Researcher: A lysine with an arginine beside it marks the strand at the centre of this site, on a bacterial GxxExxY protein.

The target sequence is: MQQIQFIYEQLSYRIIGAIYDVYNNLGPGLKEKTYKDAITIALNKLQISFQREWCVKACYSGVVVGKRFFDFLIDNTIVLEIKIGNYYAPQHMKQTNDYLHVSKLKLAILAYFGSDRVRIKRLVNLY

The starting minibinder, 63 residues long, is: MLQMDIEIRPGLVNDIAVGTPEQLERIADEYIARGAKVRPAEDATPEEREKVEAVLEKVRARQ

Backbone model:
Amino acid sequence: MQQIQFIYEQLSYRIIGAIYDVYNNLGPGLKEKTYKDAITIALNKLQISFQREWCVKACYSGVVVGKRFFDFLIDNTIVLEIKIGNYYAPQHMKQTNDYLHVSKLKLAILAYFGSDRVRIKRLVNLY
Amino acid sequence: MLQMDIEIRPGLVNDIAVGTPEQLERIADEYIARGAKVRPAEDATPEEREKVEAVLEKVRARQ
Repeated sequence: MQQIQFIYEQLSYRIIGAIYDVYNNLGPGLKEKTYKDAITIALNKLQISFQREWCVKACYSGVVVGKRFFDFLIDNTIVLEIKIGNYYAPQHMKQTNDYLHVSKLKLAILAYFGSDRVRIKRLVNLY
Repeated sequence: MLQMDIEIRPGLVNDIAVGTPEQLERIADEYIARGAKVRPAEDATPEEREKVEAVLEKVRARQ
């Protein structure tokens, strides 16, 4: 009997808490870069390791045939993508999911900084 | 993408997207077993909601 374990529950809640803290302190209407820079500060205060602008490469026969930059790779496990908007973009979700599969990562957090709240979507890749 | 809302407890809702109905079913099974409530994502189109709801009805019927 096999069960799917809750993927990175503690780490994901710490990240999401930082995202809410950033939004609650800064409010809506700022540039994407401003939120990314604030999130960097918040993650450092929590002593969580990360890389910014992390590159994932799709390879065939040892040749790079595609690549994607993600805003954050956190603790080498969770992708974090930051957008300004009130709605999730389907193309963004699909491209993110495809590169989770390519990189063999299990979770991406999409944080959409909207006019009235931040919206969080978890993209889960079980393969 | 297949999108669902998972209510872990009152006031705590996780919004999740997965690539296949099989992955949706596996995740829904696990959360329902933990006592969570699941439903199609609020922002989904009627067609998307219907597809997700069909999977969730299968999972619920097994409980």

How do they meet?

Modeller: Every structure and every change in binding here is a computed prediction, with no measurement to confirm it. The binder's second strand pairs with that target strand, through backbone hydrogen bonds from binder Asp15 and Ala17 to target Arg122 and Val124. The binder's first helix lies against target Phe6, Val124 and Leu126.

Researcher: The first step is D15E/I27M/A41F. Binder Asp15 forms a salt bridge with target Lys121, Ile27 rests on target Val124 and Leu126, and loop residue Ala41 grazes Lys121. How is the favourability of binding affected?

Modeller: It is predicted to go down sharply, and no reliable bound arrangement emerges. The loss cannot be assigned to any one replacement. The starting design remains the baseline.

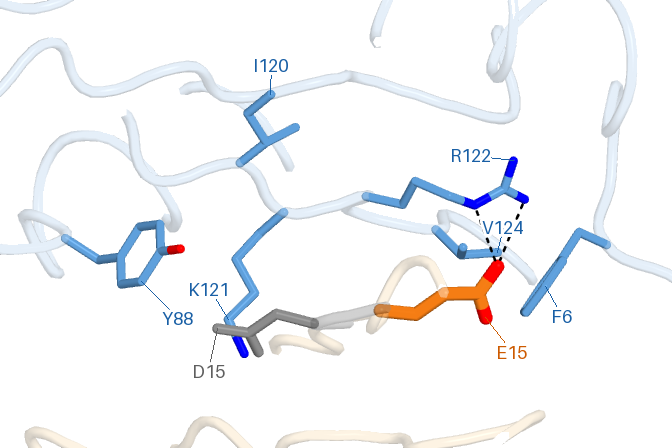
D15E is shown near target Lys121 and Arg122, with the old side chain gray, the new one orange and target residues blue. The close-ups each come from a single predicted structure, whose polar contacts are dashed; some don't hold up in repeat predictions, and the text doesn't count them.

Researcher: D15K alone reverses the charge that pairs with target Lys121. Is this variant predicted to be the better binder?

Modeller: Yes, predicted better, and it becomes the baseline. Binder Lys15 keeps the backbone bond to target Arg122 and lies against target Tyr88 and Lys121. Like charges now sit close together, so the gain is hard to explain, though the added contact with Tyr88 may contribute.

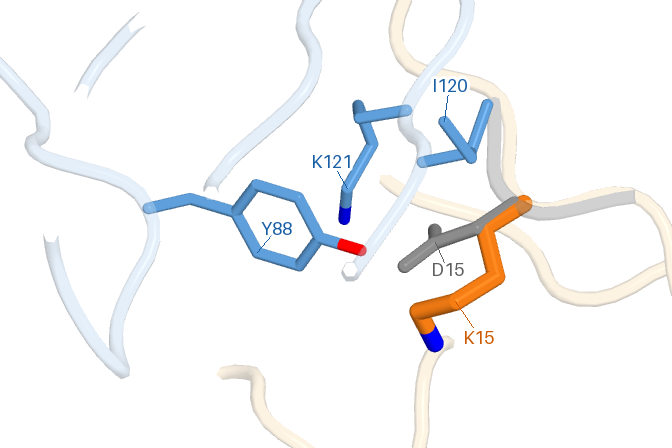
D15K is shown with target Tyr88, Ile120 and Lys121.

Researcher: Gln3, on the binder's first strand, touches target Met93 and hydrogen-bonds to target Lys121. Which way does Q3V shift affinity?

Modeller: Downward; predicted affinity drops steeply, and the binder can no longer be placed with confidence. Valine's short, nonpolar side chain cannot make that hydrogen bond, which may be the cause.

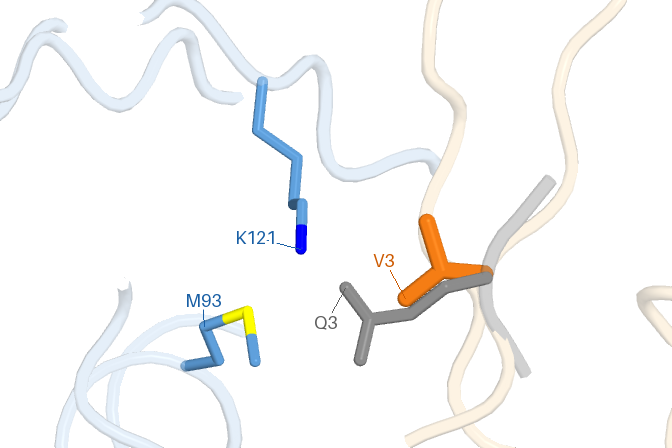
Q3V is shown with target Met93 and Lys121.

Researcher: Q3I puts a larger hydrophobic residue in place of the same glutamine, by target Met93 and Lys121. Does binding rise?

Modeller: No, it is predicted to fall a long way, again without a dependable pose. The extra carbon is no remedy, suggesting that the position needs glutamine's polar tip or its unbranched reach. Binder Gln3 stays.

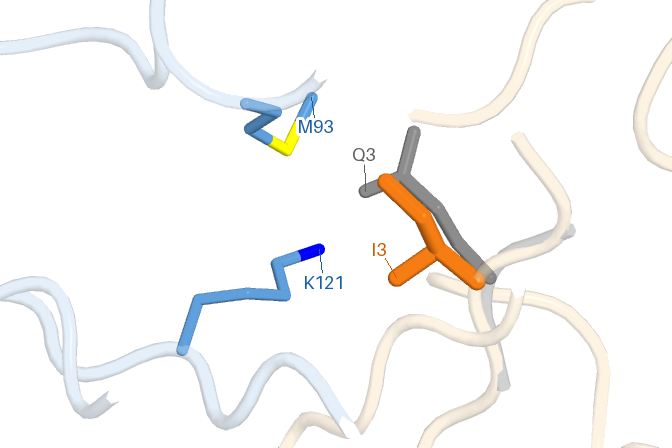
Q3I is shown with target Met93 and Lys121, the variant laid onto the earlier design's pose.

Researcher: K15M removes the charge from binder Lys15, which lies against target Tyr88 and Lys121. What happens to the favourability of binding?

Modeller: It goes far down in the prediction. The binder shifts, taking Met15 to target Phe6, Arg122 and Val124, and both the backbone bond at position 15 and binder Gln3's bond to Lys121 disappear. Methionine may favour that greasier patch at the expense of the original strand pairing.

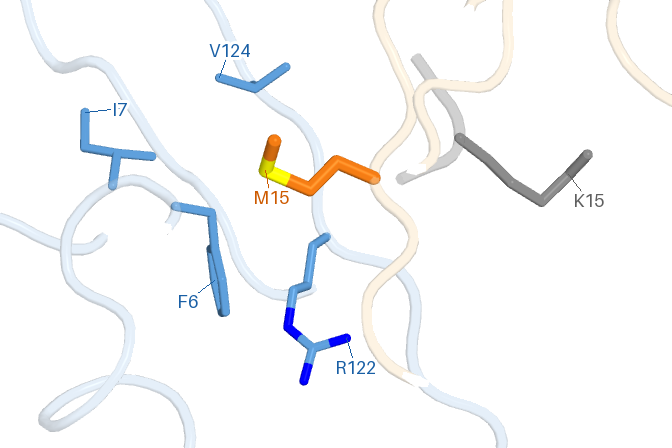
K15M is shown with target Phe6, Arg122 and Val124, the old binder laid onto the new pose.

Researcher: K15L swaps that same lysine, beside target Tyr88 and Lys121, for a branched side chain. Is this the better binder?

Modeller: No, predicted much worse. Binder Leu15 also moves to target Phe6, Arg122 and Val124, with the same bonds lost. Both aliphatic replacements seem to encourage a slipped arrangement, and the baseline keeps Lys15.

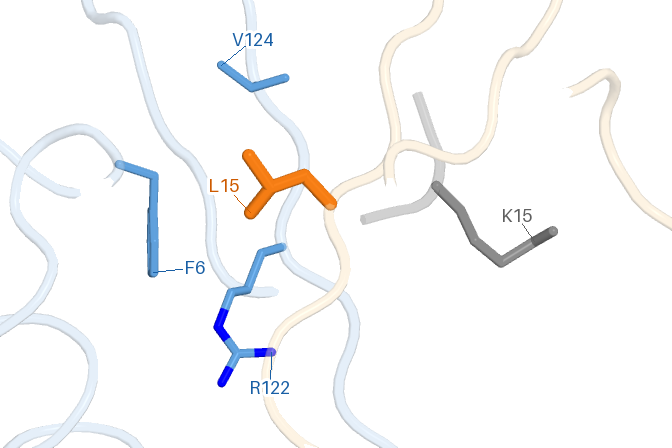
K15L is shown with target Phe6, Arg122 and Val124, the old binder laid onto the new pose.

Researcher: Leu12, on the binder's second strand, only brushes target Tyr13. In which direction does L12F move affinity?

Modeller: Neither; predicted affinity is about unchanged. Binder Phe12 settles against Tyr13, but packing is lost between binder Asn14 and target Arg122, and between binder Arg26 and target Ile4. These changes may cancel. The replacement is not kept.

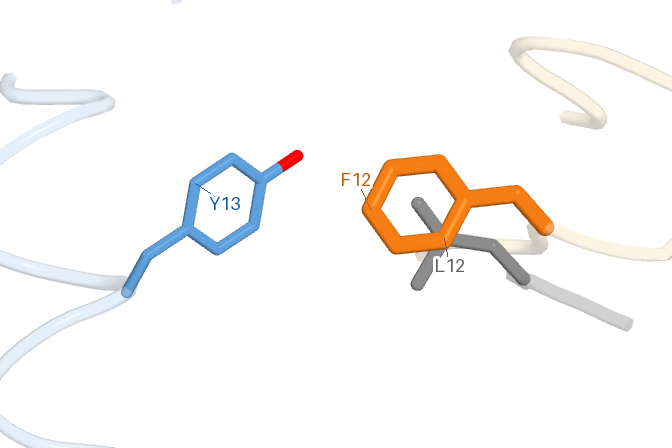
L12F is shown with target Tyr13.

Researcher: Arg26, in the binder's first helix, leans on target Ile4 and Leu126. Does binding rise after R26L?

Modeller: Yes, it is predicted to rise, and R26L joins D15K in the baseline. Binder Leu26 contacts target Met1 and Leu126. These nonpolar neighbours probably suit leucine better than a long, charged side chain.

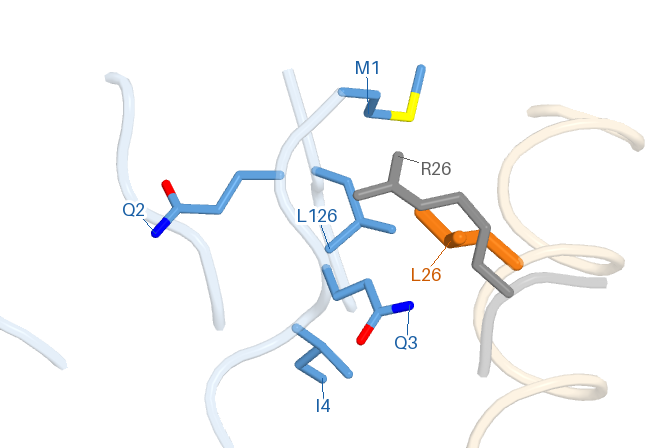
R26L is shown with target Met1, Ile4 and Leu126.

Researcher: Next along the helix, I27E replaces the isoleucine resting on target Val124 and Leu126. How does the favourability of binding respond?

Modeller: It is computed to go down greatly. Binder Glu27 hardly reaches either residue, and binder Gln23 loses its hydrogen bond to the Leu126 backbone. Burying a carboxylate against hydrocarbon is costly, which likely loosens this part of the interface. The baseline stands.

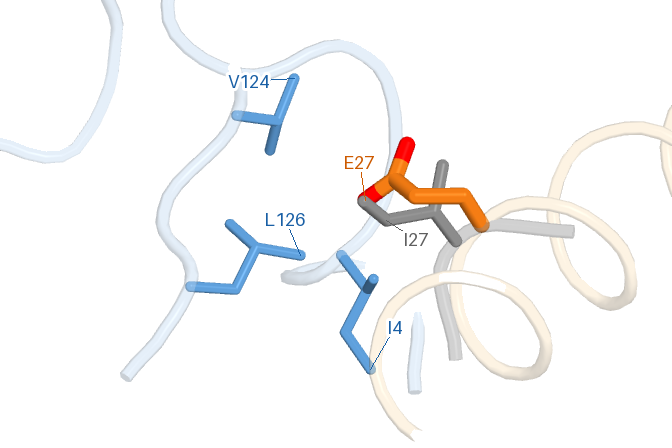
I27E is shown with target Ile4, Val124 and Leu126.

Researcher: Consider L26F/E30D/D43Y. Binder Leu26 touches target Met1 and Leu126, Glu30 in the same helix lies on target Phe6, and loop residue Asp43 skims target Tyr88 and Lys121. Is this variant predicted to bind better?

Modeller: No, predicted far worse, so it is dropped. Binder Phe26 keeps only Leu126, Asp30 leaves Phe6 and just grazes target Gln5, and Tyr43 finds no lasting partner. Poorer helix packing is plausible, but the step does not separate the replacements.

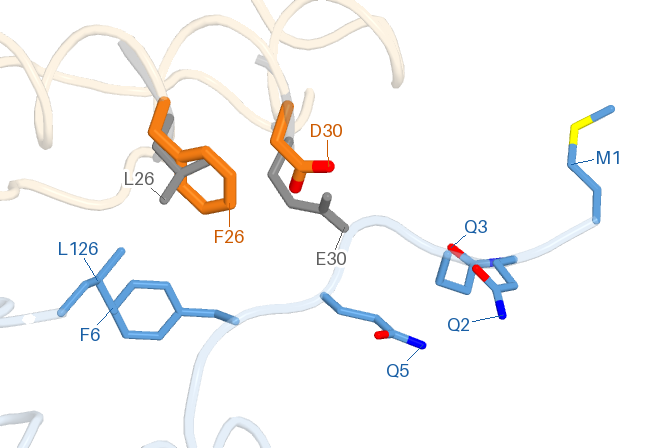
L26F/E30D is shown with target Met1, Gln5, Phe6 and Leu126.

Researcher: Binder Ala17 sits against target Lys121 while its backbone pairs with target Arg122 and Val124. Which way does A17E shift affinity?

Modeller: Downward; affinity is expected to drop heavily, and the model finds no convincing placement. A salt bridge to the lysine might seem possible, but the paired strands may leave too little room for a larger, charged group. Ala17 stays.

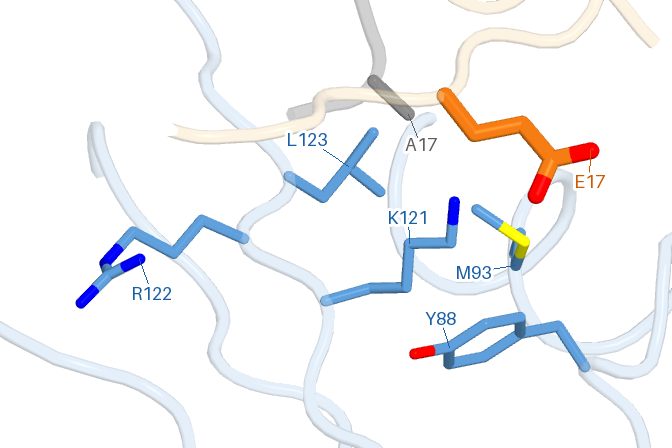
A17E is shown with target Tyr88, Met93, Lys121 and Leu123.

Researcher: In V18A/E22Q/Y31H, binder strand residue Val18 starts against target Val124. In the binder's helix, Glu22 has no consistent partner and Tyr31 lies on target Phe6. Does binding rise?

Modeller: No, it is predicted to fall, and the baseline is unchanged. Binder Ala18 scarcely reaches Val124, Gln22 remains unengaged, and His31 contacts target Gln5 in place of Phe6. Reduced hydrophobic contact at position 18, position 31 or both could be responsible.

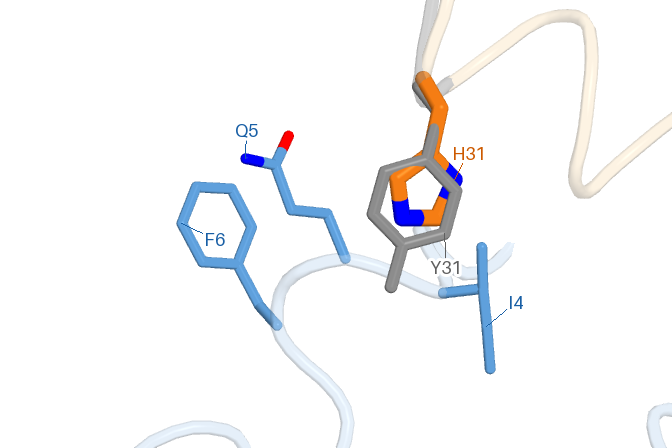
Y31H is shown with target Ile4, Gln5 and Phe6.

Researcher: Now take N14M/K15F/I27V. Binder Asn14 hydrogen-bonds to target Tyr13 and Arg122, Lys15 lies by target Tyr88 and Lys121, and Ile27 covers target Val124 and Leu126. How is the favourability of binding affected?

Modeller: It is predicted to go up, and all three replacements enter the baseline. Binder Met14 lies along Arg122, Phe15 rests on Lys121 with its backbone bond to Arg122 intact, and Val27 meets target Phe6. Binder Tyr31 also gains contact with target Ile7 and Glu9, including a hydrogen bond to the latter. Relief of charge repulsion without strand slippage may help, as may a better seated helix, but no single replacement can take the credit.

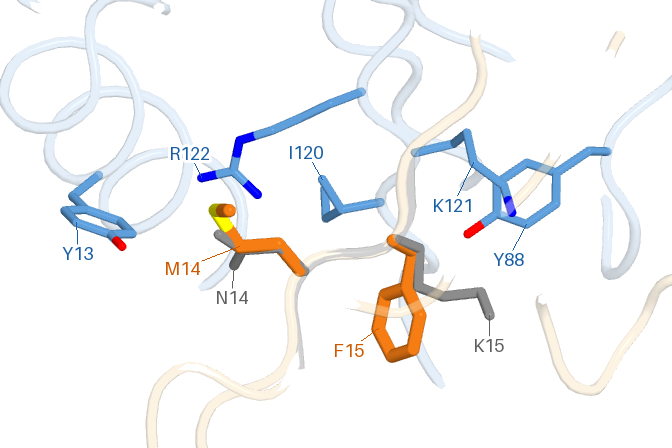
N14M/K15F is shown with target Tyr13, Tyr88, Lys121 and Arg122.

Researcher: Arg34, in the binder's first helix, forms a salt bridge with target Glu9. Is R34N predicted to be the better binder?

Modeller: No, predicted much worse. The binder takes a different pose, with Asn34 against target Ile4. The salt bridge probably helps to locate the helix, which a short, neutral asparagine cannot do in the same way. Arg34 is retained.

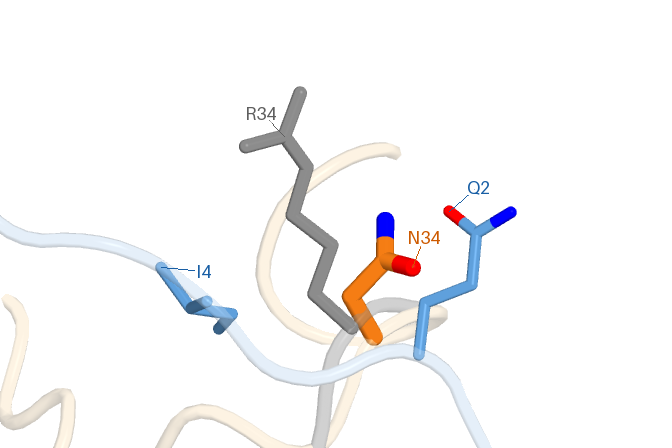
R34N is shown with target Gln2 and Ile4, the old binder laid onto the new pose.

Researcher: Binder Ile16, in the middle of the paired strand, contacts target Arg122 and Val124. Where does I16P take affinity?

Modeller: Downward, by a large predicted margin, with no trustworthy pose. Proline lacks an amide hydrogen and restricts the backbone, so it likely distorts the strand between the residues that bond to the target. Ile16 stays.

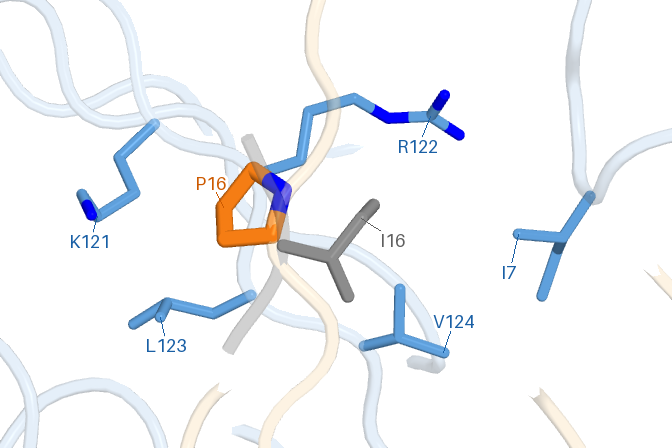
I16P is shown with target Ile7 and Lys121 through Val124.

Researcher: V18W/E30M/R34N changes binder Val18 on target Val124, binder Glu30 on target Phe6, and the arginine paired with target Glu9. Does binding rise?

Modeller: No, modelled binding falls sharply, and nothing is carried forward. The binder docks differently, with Trp18 on target Asn97, Met30 on target Leu126 and Asn34 just brushing target Gln3. R34N was very damaging alone and may be enough to explain this, so the other replacements cannot be judged.

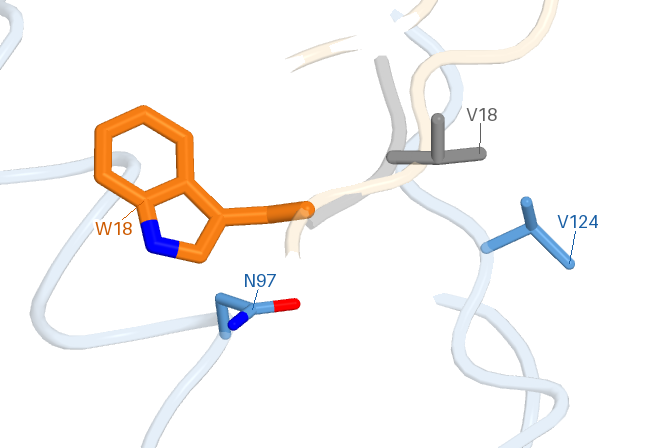
V18W is shown with target Asn97 and Val124.

Researcher: Binder Tyr31 lies against target Phe6, Ile7 and Glu9 and hydrogen-bonds to that glutamate. What does Y31M do to the favourability of binding?

Modeller: It goes down in the prediction, so Tyr31 is kept. Binder Met31 holds only Phe6, and binder Ile16 loses contact with target Val124. Tyrosine's broad ring and hydroxyl seem to suit this partly nonpolar, partly charged patch better.

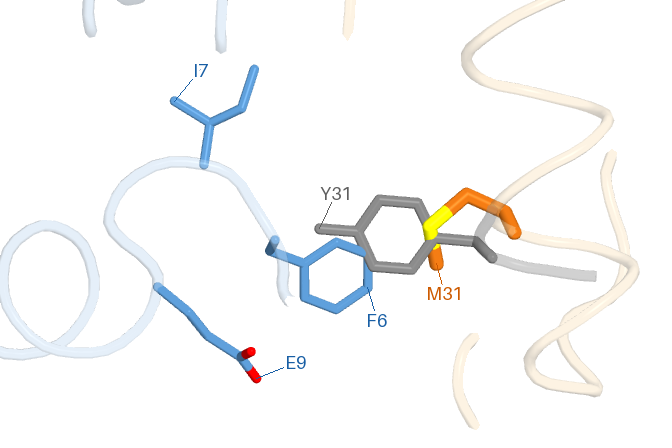
Y31M is shown with target Phe6, Ile7 and Glu9.

Researcher: Which design comes out best overall?

Modeller: The one carrying N14M/D15F/R26L/I27V relative to the start. It is predicted to bind far better than the starting design, and its interface is modelled with confidence.

Its sequence is: MLQMDIEIRPGLVMFIAVGTPEQLELVADEYIARGAKVRPAEDATPEEREKVEAVLEKVRARQ

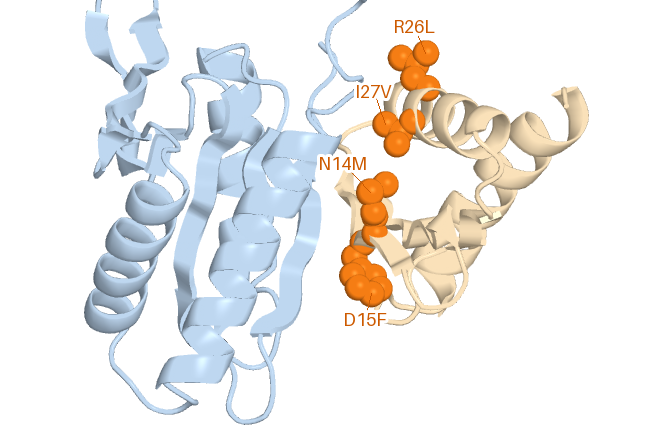
The whole final complex is shown with the target pale blue, the binder pale orange and the side chains that differ from the start as orange spheres.

Researcher: What does this target want from a binder?

Modeller: The predictions favour a strand paired with target Arg122 and Val124 through the backbone of binder positions 15 and 17, with a small alanine at 17 and branched hydrophobic residues at 16 and 18. Target Lys121 is met by a hydrogen bond from binder Gln3 and, in the best design, a salt bridge from binder Asp43. Binder position 15 is selective: lysine improves on aspartate, and phenylalanine does well alongside Met14 and Val27, but methionine or leucine alone displaces the binder.

On the binder's helix, they favour aliphatic residues at 26 and 27 against target Leu126 and Phe6, tyrosine at 31 spanning target Phe6, Ile7 and Glu9, and arginine at 34 paired with Glu9. They argue against glutamate at binder positions 17 or 27, proline within the paired strand, and giving up the polar contacts of binder Gln3, Tyr31 or Arg34.